# Side-chain changes in a nanobody against a YlzJ-like protein

The starting design was a 113-residue nanobody (VHH) modeled against a YlzJ-like protein from Paenibacillaceae. All structures and effects on binding here were computed, and none has been tested experimentally.

Target: MSNMHELKMAVTLEHHVVLTLEDGNSIVGLPKWGHRPEKVQIRTVEGAVWVMLEEIKHVTRIIPMQF

Starting nanobody: DVQLQASGGGSVQAGGSLRLSCVASQNISNIFGMGWYRQVPGSQRERVALIADGRIYYAGSVEGRFTISRDNAKNSIYLQMNNLKPEDSAVYYCRATDWGDYWGQGTQVTVSS

This is the structural model for those sequences.
């Protein structure tokens, strides 16, 4: 699935994501839509970070497990 | 900009049924996600039912009792709530999300034992 589709799923289902960026760094957090479609907000444990969609190499959704 | 209007709440006895409606100000046929959330005073809002990417998701506490549906001709989604329990009492909100996140005004559901 495309990075966009995975982001839409994560925002809609309120899943955390791991974003692998083009520079090799990773960001982990809860994605939220902003005012513009070219970027997404990631709410991390250290605060909110805005990420341009073009900087994202891969999106991994963290799906909670129930016990 | 999508405006959502929720309605259909009310008071019923346990075991009863209600049907909530949410009307959108725009065509909903291509909106990625639409659904229902509820909130009891003093608690966080919880997801009840959701249509996203053609799939339907329910909270475990309502599965088998609630049914979400969409009527594109009326720009509406619905929540059929059967076998209602007192713990279902809450303010229910409809939500639409695509490249933005939009919420309707709540409609109160009160279930008495």
């Amino acid at each position: 699935m495309s990075n966009m589709h995975e982001l839409k799923m994560a925002v809609t289902l309120e899943h955390h994501v791991v974003l692998t960026l083009e520079d090799g760094n990773s960001i982990v957090g809860l994605p939220k839509w902003g005012h513009r479609p070219e970027k997404v907000q990631i709410r991390t444990v250290e605060g909110a970070v805005w990420v341009m969609l073009e900087e994202i190499k891969h999106v991994t959704r963290i799906i909670p497990m129930q016990f | 900009d999508v405006q959502l209007q929720a309605s259909g709440g009310g008071s019923v006895q346990a075991g009863g049924s209600l049907r909530l409606s949410c009307v959108a100000s725009q065509n909903i046929s291509n909106i990625f996600g639409m659904g229902w959330y509820r909130q009891v005073p003093g608690s966080q809002r919880e997801r009840v039912a959701l249509i996203a990417d053609g799939r339907i998701y329910y909270a475990g506490s309502v599965e088998g009792r609630f049914t979400i549906s969409r009527d594109n001709a009326k720009n509406s989604i619905y929540l059929q709530m059967n076998n209602l329990k007192p713990e279902d009492s809450a303010v229910y909100y409809c939500r639409a999300t695509d490249w933005g996140d939009y919420w309707g005004q709540g409609t109160q559901v009160t279930v008495s034992s």

Numbering runs sequentially along each chain, not by an antibody scheme.

The nanobody sat along a target helix bearing H5, K8, M9, V11, T12 and L13. Its F32 lay across that helix, while D53, L50 and Y57 met target H5, T12 and L13, respectively. Binder R47 and R95 hydrogen-bonded to the target backbone, and CDR3 reached toward target K8 and W33. Each mutant was compared with the parent, meaning the best design up to that point.

## 1. W99->D

Computed binding went up with W99->D in CDR3. The tryptophan had packed against target M4, K8, W33, P37 and L53, whereas aspartate only grazed W33 and P37. Binder T97 also gained a hydrogen bond to target T12. Perhaps shedding the large ring let the loop settle better, despite the lost packing. This mutant became the parent.

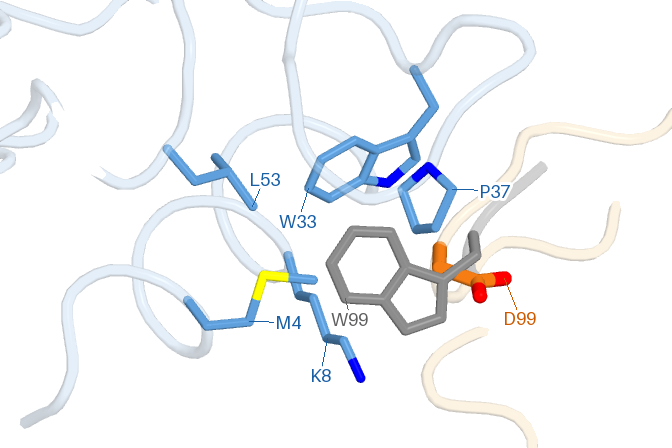
W99->D near target M4, K8, W33, P37 and L53, with the old side chain gray, the new one orange and target residues blue. Dashes in these pictures mark polar contacts in a single prediction; the text follows the consensus of the predictions, so the two can differ.

## 2. D53->Y

D53->Y in CDR2 sent computed binding sharply down. The aspartate had hydrogen-bonded to target H5 and rested against H5 and M9. With tyrosine, the complex could not be modeled reliably. A bulky ring probably fit poorly where a short polar group had met the histidine.

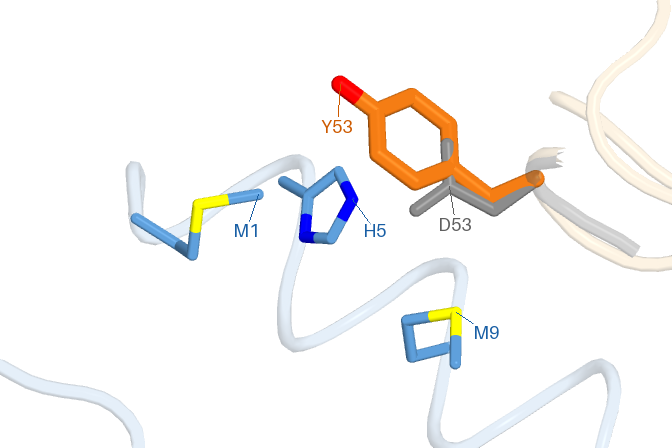
D53->Y beside target M1, H5 and M9.

## 3. G33->T

With G33->T in CDR1, computed binding fell a long way. The binder's glycine had just brushed target T12, and the mutant had no dependable binding pose. There may have been no room for a branched side chain, or the nanobody may have needed glycine's backbone freedom.

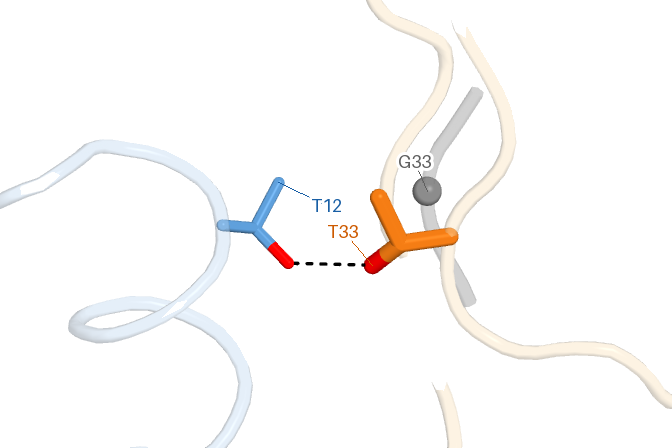
G33->T next to target T12.

## 4. F32->P

F32->P, also in CDR1, lowered computed binding. Phenylalanine had covered target H5, K8, M9 and T12, but proline made only glancing contact with K8 and M9. Elsewhere, binder R47 gained a salt bridge to target E14, and both R47 and L50 reached target F67. Those gains apparently could not replace a broad ring lying on the helix.

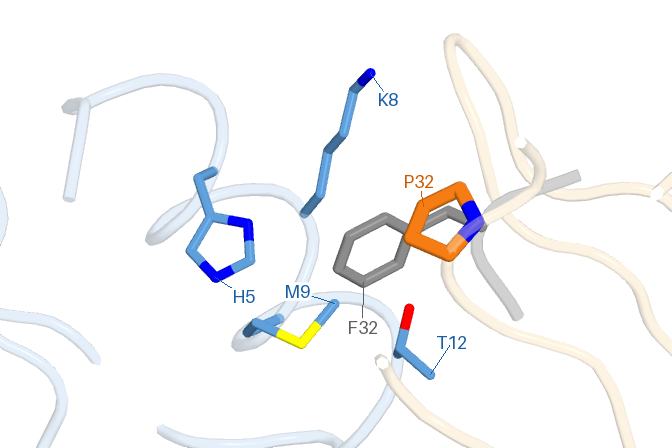
F32->P against target H5, K8, M9 and T12.

## 5. L50->R

Computed binding dropped steeply for L50->R in CDR2. Leucine had nestled against target T12, while arginine left the docking uncertain. A long, charged side chain was probably hard to accommodate in a spot suited to compact, nonpolar packing.

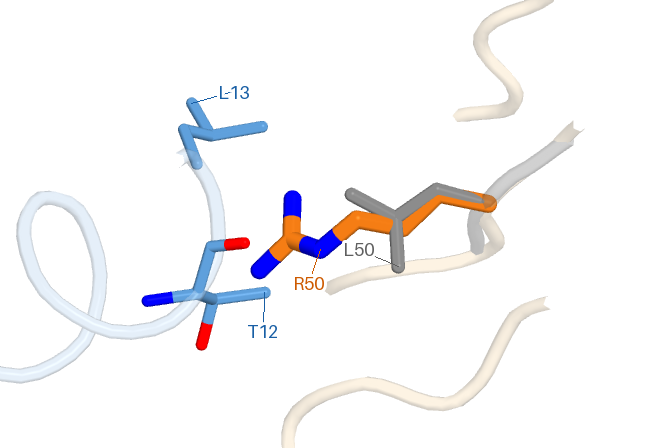
L50->R laid onto the parent's pose, near target T12 and L13.

## 6. R95->T

R95->T in CDR3 left computed binding about level. Arginine had hydrogen-bonded to the backbone of target V11 and T12, and threonine made no lasting contact. The binder also lost packing from F32 and L50 onto target T12, and from D53 onto target M9.

In exchange, binder Y37 and R47 packed against target E14, with R47 forming a salt bridge. This shift may have offset the losses. The parent kept R95.

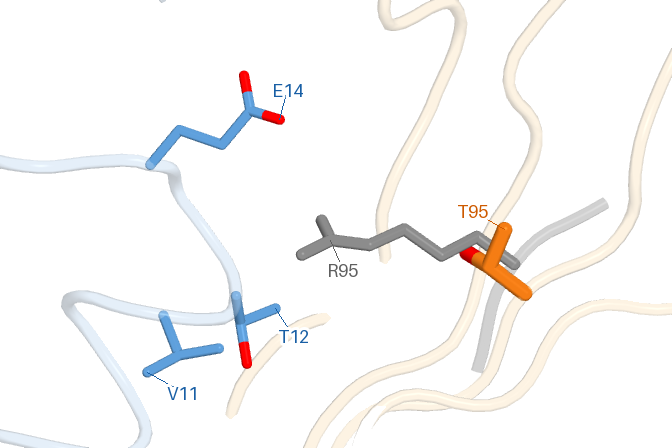
R95->T near target V11, T12 and E14.

## 7. T97->V

Computed binding was essentially unchanged by T97->V in CDR3. Threonine had hydrogen-bonded to target T12, and the similarly shaped valine packed against it instead. Filling this small space seemed to matter more than supplying a hydroxyl. Threonine stayed in the parent.

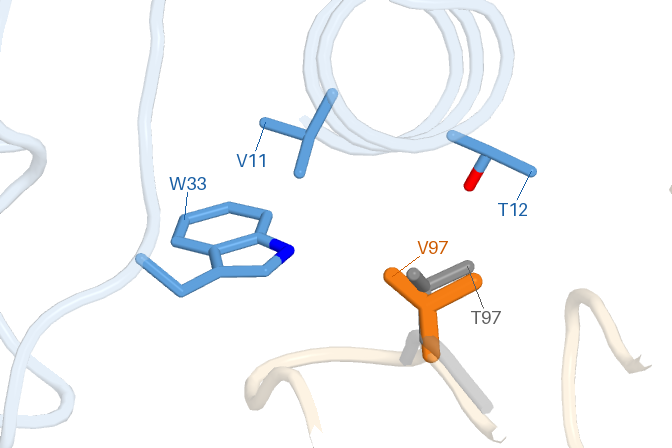
T97->V with target V11, T12 and W33.

## 8. D53->G

D53->G in CDR2 brought computed binding down. Removing the side chain cost the hydrogen bond to target H5 and the packing on H5 and M9, leaving only a faint touch on M9. Taken with the tyrosine result, this suggested that aspartate made a useful polar contact and was about the right size.

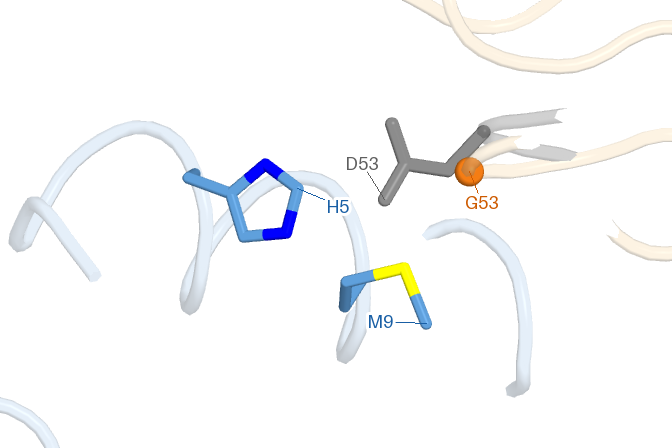
D53->G beside target H5 and M9.

## 9. G33->H

For G33->H in CDR1, computed binding went far down. Glycine had sat just within reach of target T12, and histidine gave no trustworthy arrangement of the two proteins. A flat ring seemed no easier to fit here than threonine's branch.

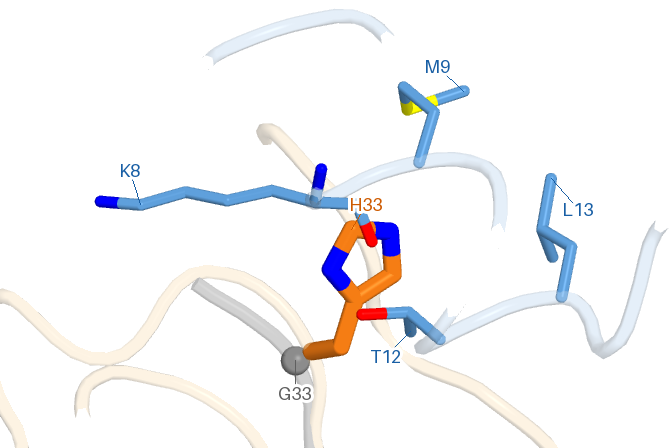
G33->H placed on the parent's pose, with target K8, M9, T12 and L13.

## 10. I31->L

Computed binding rose with I31->L in CDR1. Neither residue touched the target consistently, so the contacts did not explain the gain. Moving the side-chain branch away from the backbone might have eased the loop carrying binder F32, but that is a guess. L31 joined D99 in the new parent.

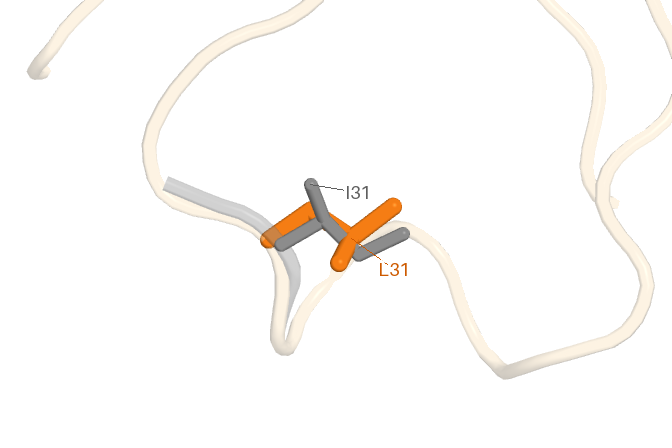
I31->L, with no target residue close enough to be drawn.

## 11. G33->L

G33->L in CDR1 drove computed binding steeply down. Glycine's light contact with target T12 gave way to a complex that could not be placed with confidence. Small polar, aromatic and now aliphatic replacements had all fared alike, suggesting that this position needed glycine's tiny size or its flexibility.

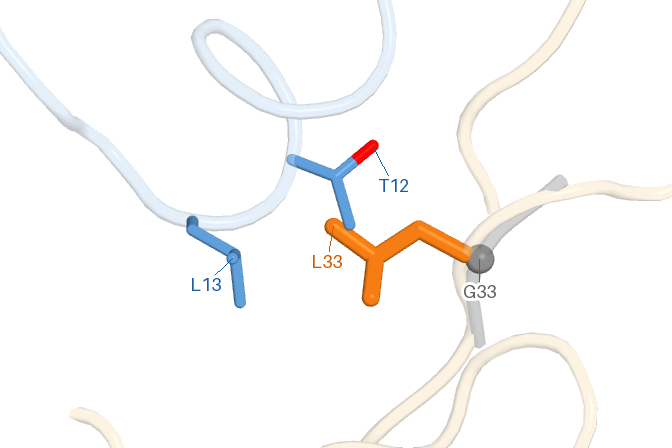
G33->L overlaid on the parent's pose, near target T12 and L13.

## 12. D101->W

A large fall in computed binding followed D101->W in CDR3. The aspartate had only skimmed target V11 and W33, and the tryptophan mutant found no reliable pose. The big ring may have crowded the interface edge or disturbed the CDR3 loop. A light contact did not necessarily mean spare room.

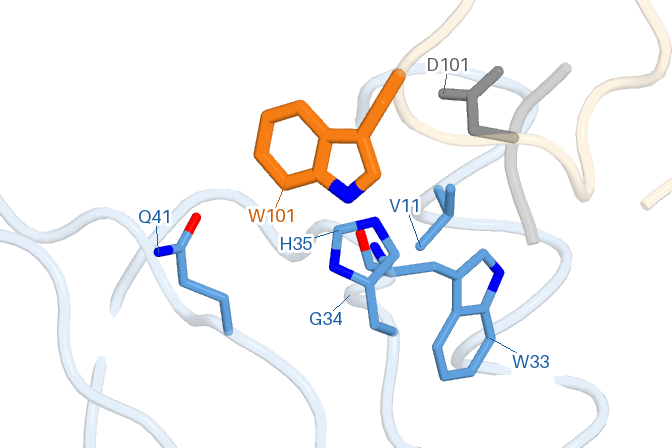
D101->W set on the parent's pose, with target V11, W33, G34, H35 and Q41.

## 13. Y58->H

Y58->H in CDR2 sent computed binding up by a wide margin. Tyrosine had made no stable target contact, and histidine only brushed target F67. More changed nearby: framework residues Y37 and R47 gained packing on target E14, and R47 also packed on F67. Meanwhile, binder F32 lost its packing on target T12, and D53 lost its packing on M9.

The benefit was plausibly indirect, with the nanobody seated more closely against these loop residues. H58 was carried forward alongside L31 and D99.

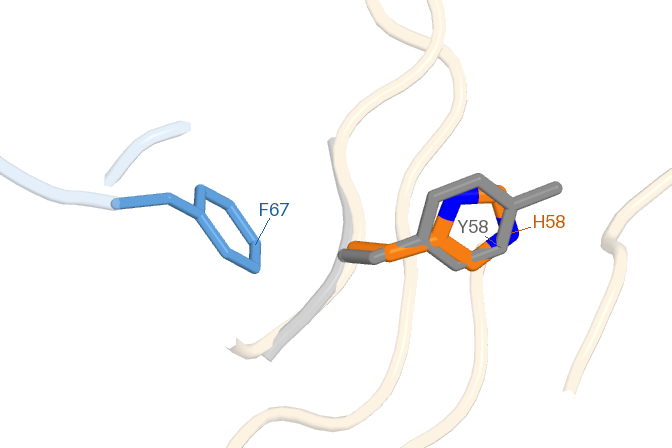
Y58->H near target F67.

## 14. F32->Y

Computed binding declined with F32->Y in CDR1. Tyrosine kept phenylalanine's packing on target H5, K8 and M9 and added a hydrogen bond to H5. However, binder D53 stopped packing against that histidine. The extra hydroxyl may have intruded on its neighbor's contact, making the new bond a poor trade.

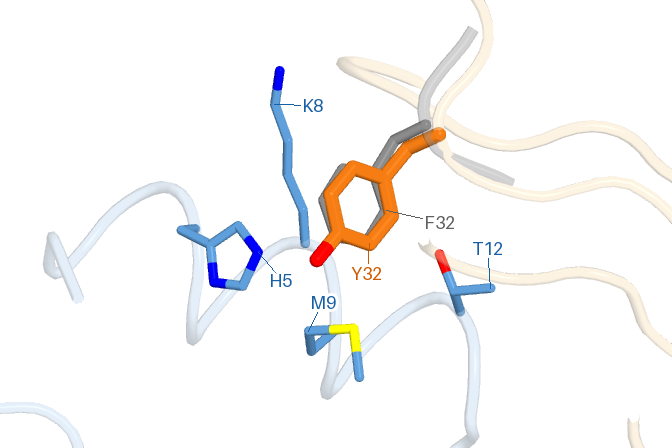
F32->Y against target H5, K8, M9 and T12.

## 15. L50->F

L50->F in CDR2 pushed computed binding a long way down. Leucine had packed against target T12 and F67, while phenylalanine kept only T12. Binder R47 also lost its packing on target E14, and binder A52 lost its packing on L13. Since both arginine and phenylalanine fared badly, limited space seemed a likelier common cause than charge.

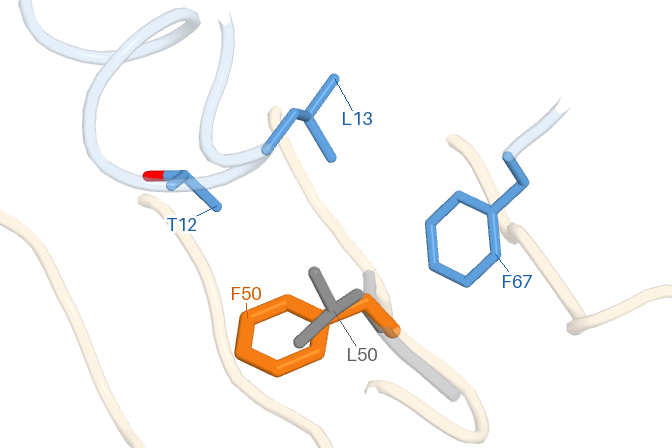
L50->F among target T12, L13 and F67.

## 16. D99->Y

With D99->Y in CDR3, computed binding went down. Aspartate had only just reached target W33, whereas tyrosine packed against M4, K8 and P37, much as the original tryptophan had. Both aromatics therefore made more contact yet trailed aspartate. A small side chain may have suited the loop better, or a negative charge may have helped near target K8.

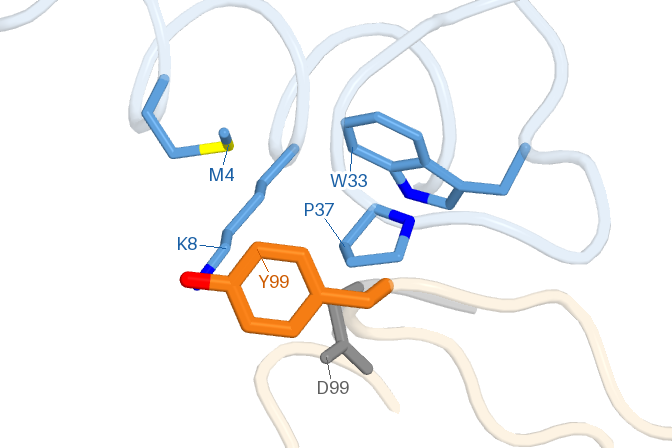
D99->Y near target M4, K8, W33 and P37.

## 17. D98->E

D98->E in CDR3 reduced computed binding. Glutamate preserved both the salt bridge to target K8 and the backbone hydrogen bond to target W33, and binder Y102 gained packing on target H35. The contacts did not account for the decline. Possibly the longer, more flexible side chain paid more to hold the same salt bridge.

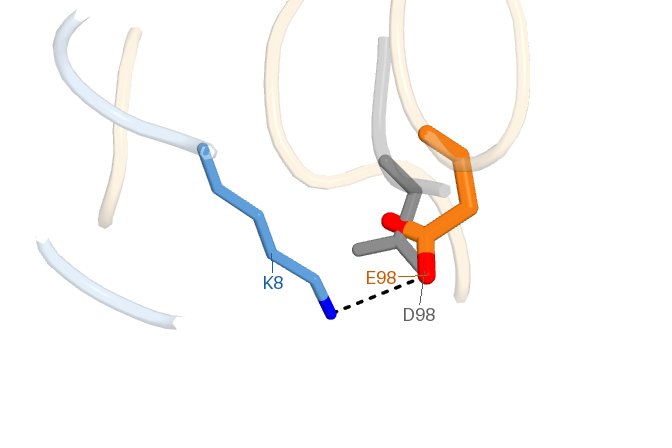
D98->E facing target K8.

## 18. R95->L

Computed binding fell heavily with R95->L in CDR3. Leucine made no persistent contact, giving up arginine's hydrogen bonds to the backbone of target V11 and T12. Binder Y37 lost its packing on target E14, A52 lost its packing on L13, and T97 lost its hydrogen bond to T12. Binder F32 and D53 did regain packing on target T12 and M9, respectively.

Threonine had given up the same backbone bonds with little effect, so their loss alone was an incomplete explanation. That mutant came from an earlier parent and gained contacts with target E14, whereas this one lost ground there, which may explain the difference.

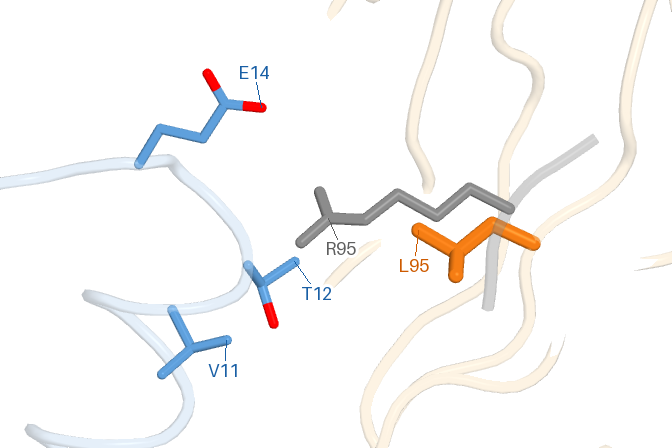
R95->L near target V11, T12 and E14.

## The best design

The best design was I31->L + Y58->H + W99->D. Its computed binding was far above that of the start, and its interface was predicted with confidence.

Final nanobody: DVQLQASGGGSVQAGGSLRLSCVASQNISNLFGMGWYRQVPGSQRERVALIADGRIYHAGSVEGRFTISRDNAKNSIYLQMNNLKPEDSAVYYCRATDDGDYWGQGTQVTVSS

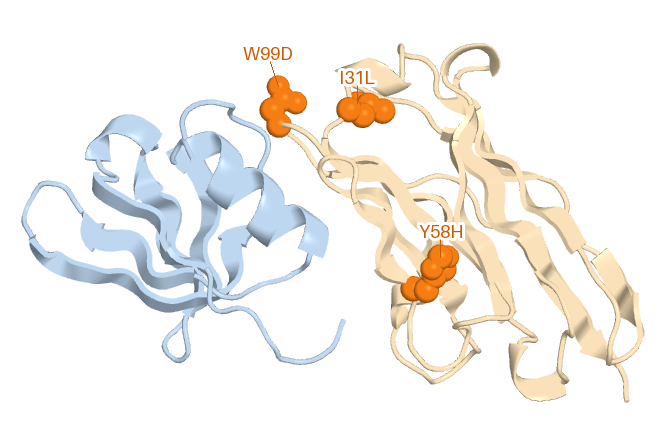
The whole final complex, with the target pale blue, the binder pale orange and the side chains that differ from the start as orange spheres.

## What this target wants from a binder

The predictions favored a close fit along the target helix. On the binder, that meant phenylalanine at 32 over target H5, K8 and M9, a short aspartate at 53 bonding to H5, and leucine at 50 against T12 and F67. Glycine was preferred at 33, while either threonine or valine served at 97. Aspartate at 98 paired with target K8 and was favored over glutamate.

Binder R95 bonded to the backbone of target V11 and T12, although threonine was tolerated there in an earlier parent. Binder Y37, R47, A52 and Y57 completed the interface around target T12, L13, E14 and F67, but their alternatives went untested. At the margins, the models preferred leucine at 31, histidine at 58 and aspartate at 99, none of which made much direct contact.

The predictions argued against adding a side chain at binder position 33, adding bulk at 50, 53 or 101, and placing leucine at 95 or a large aromatic at 99. They also disfavored proline or tyrosine at 32 and glycine at 53. Overall, they favored side chains that left the neighboring contacts intact over those that simply touched more of the target.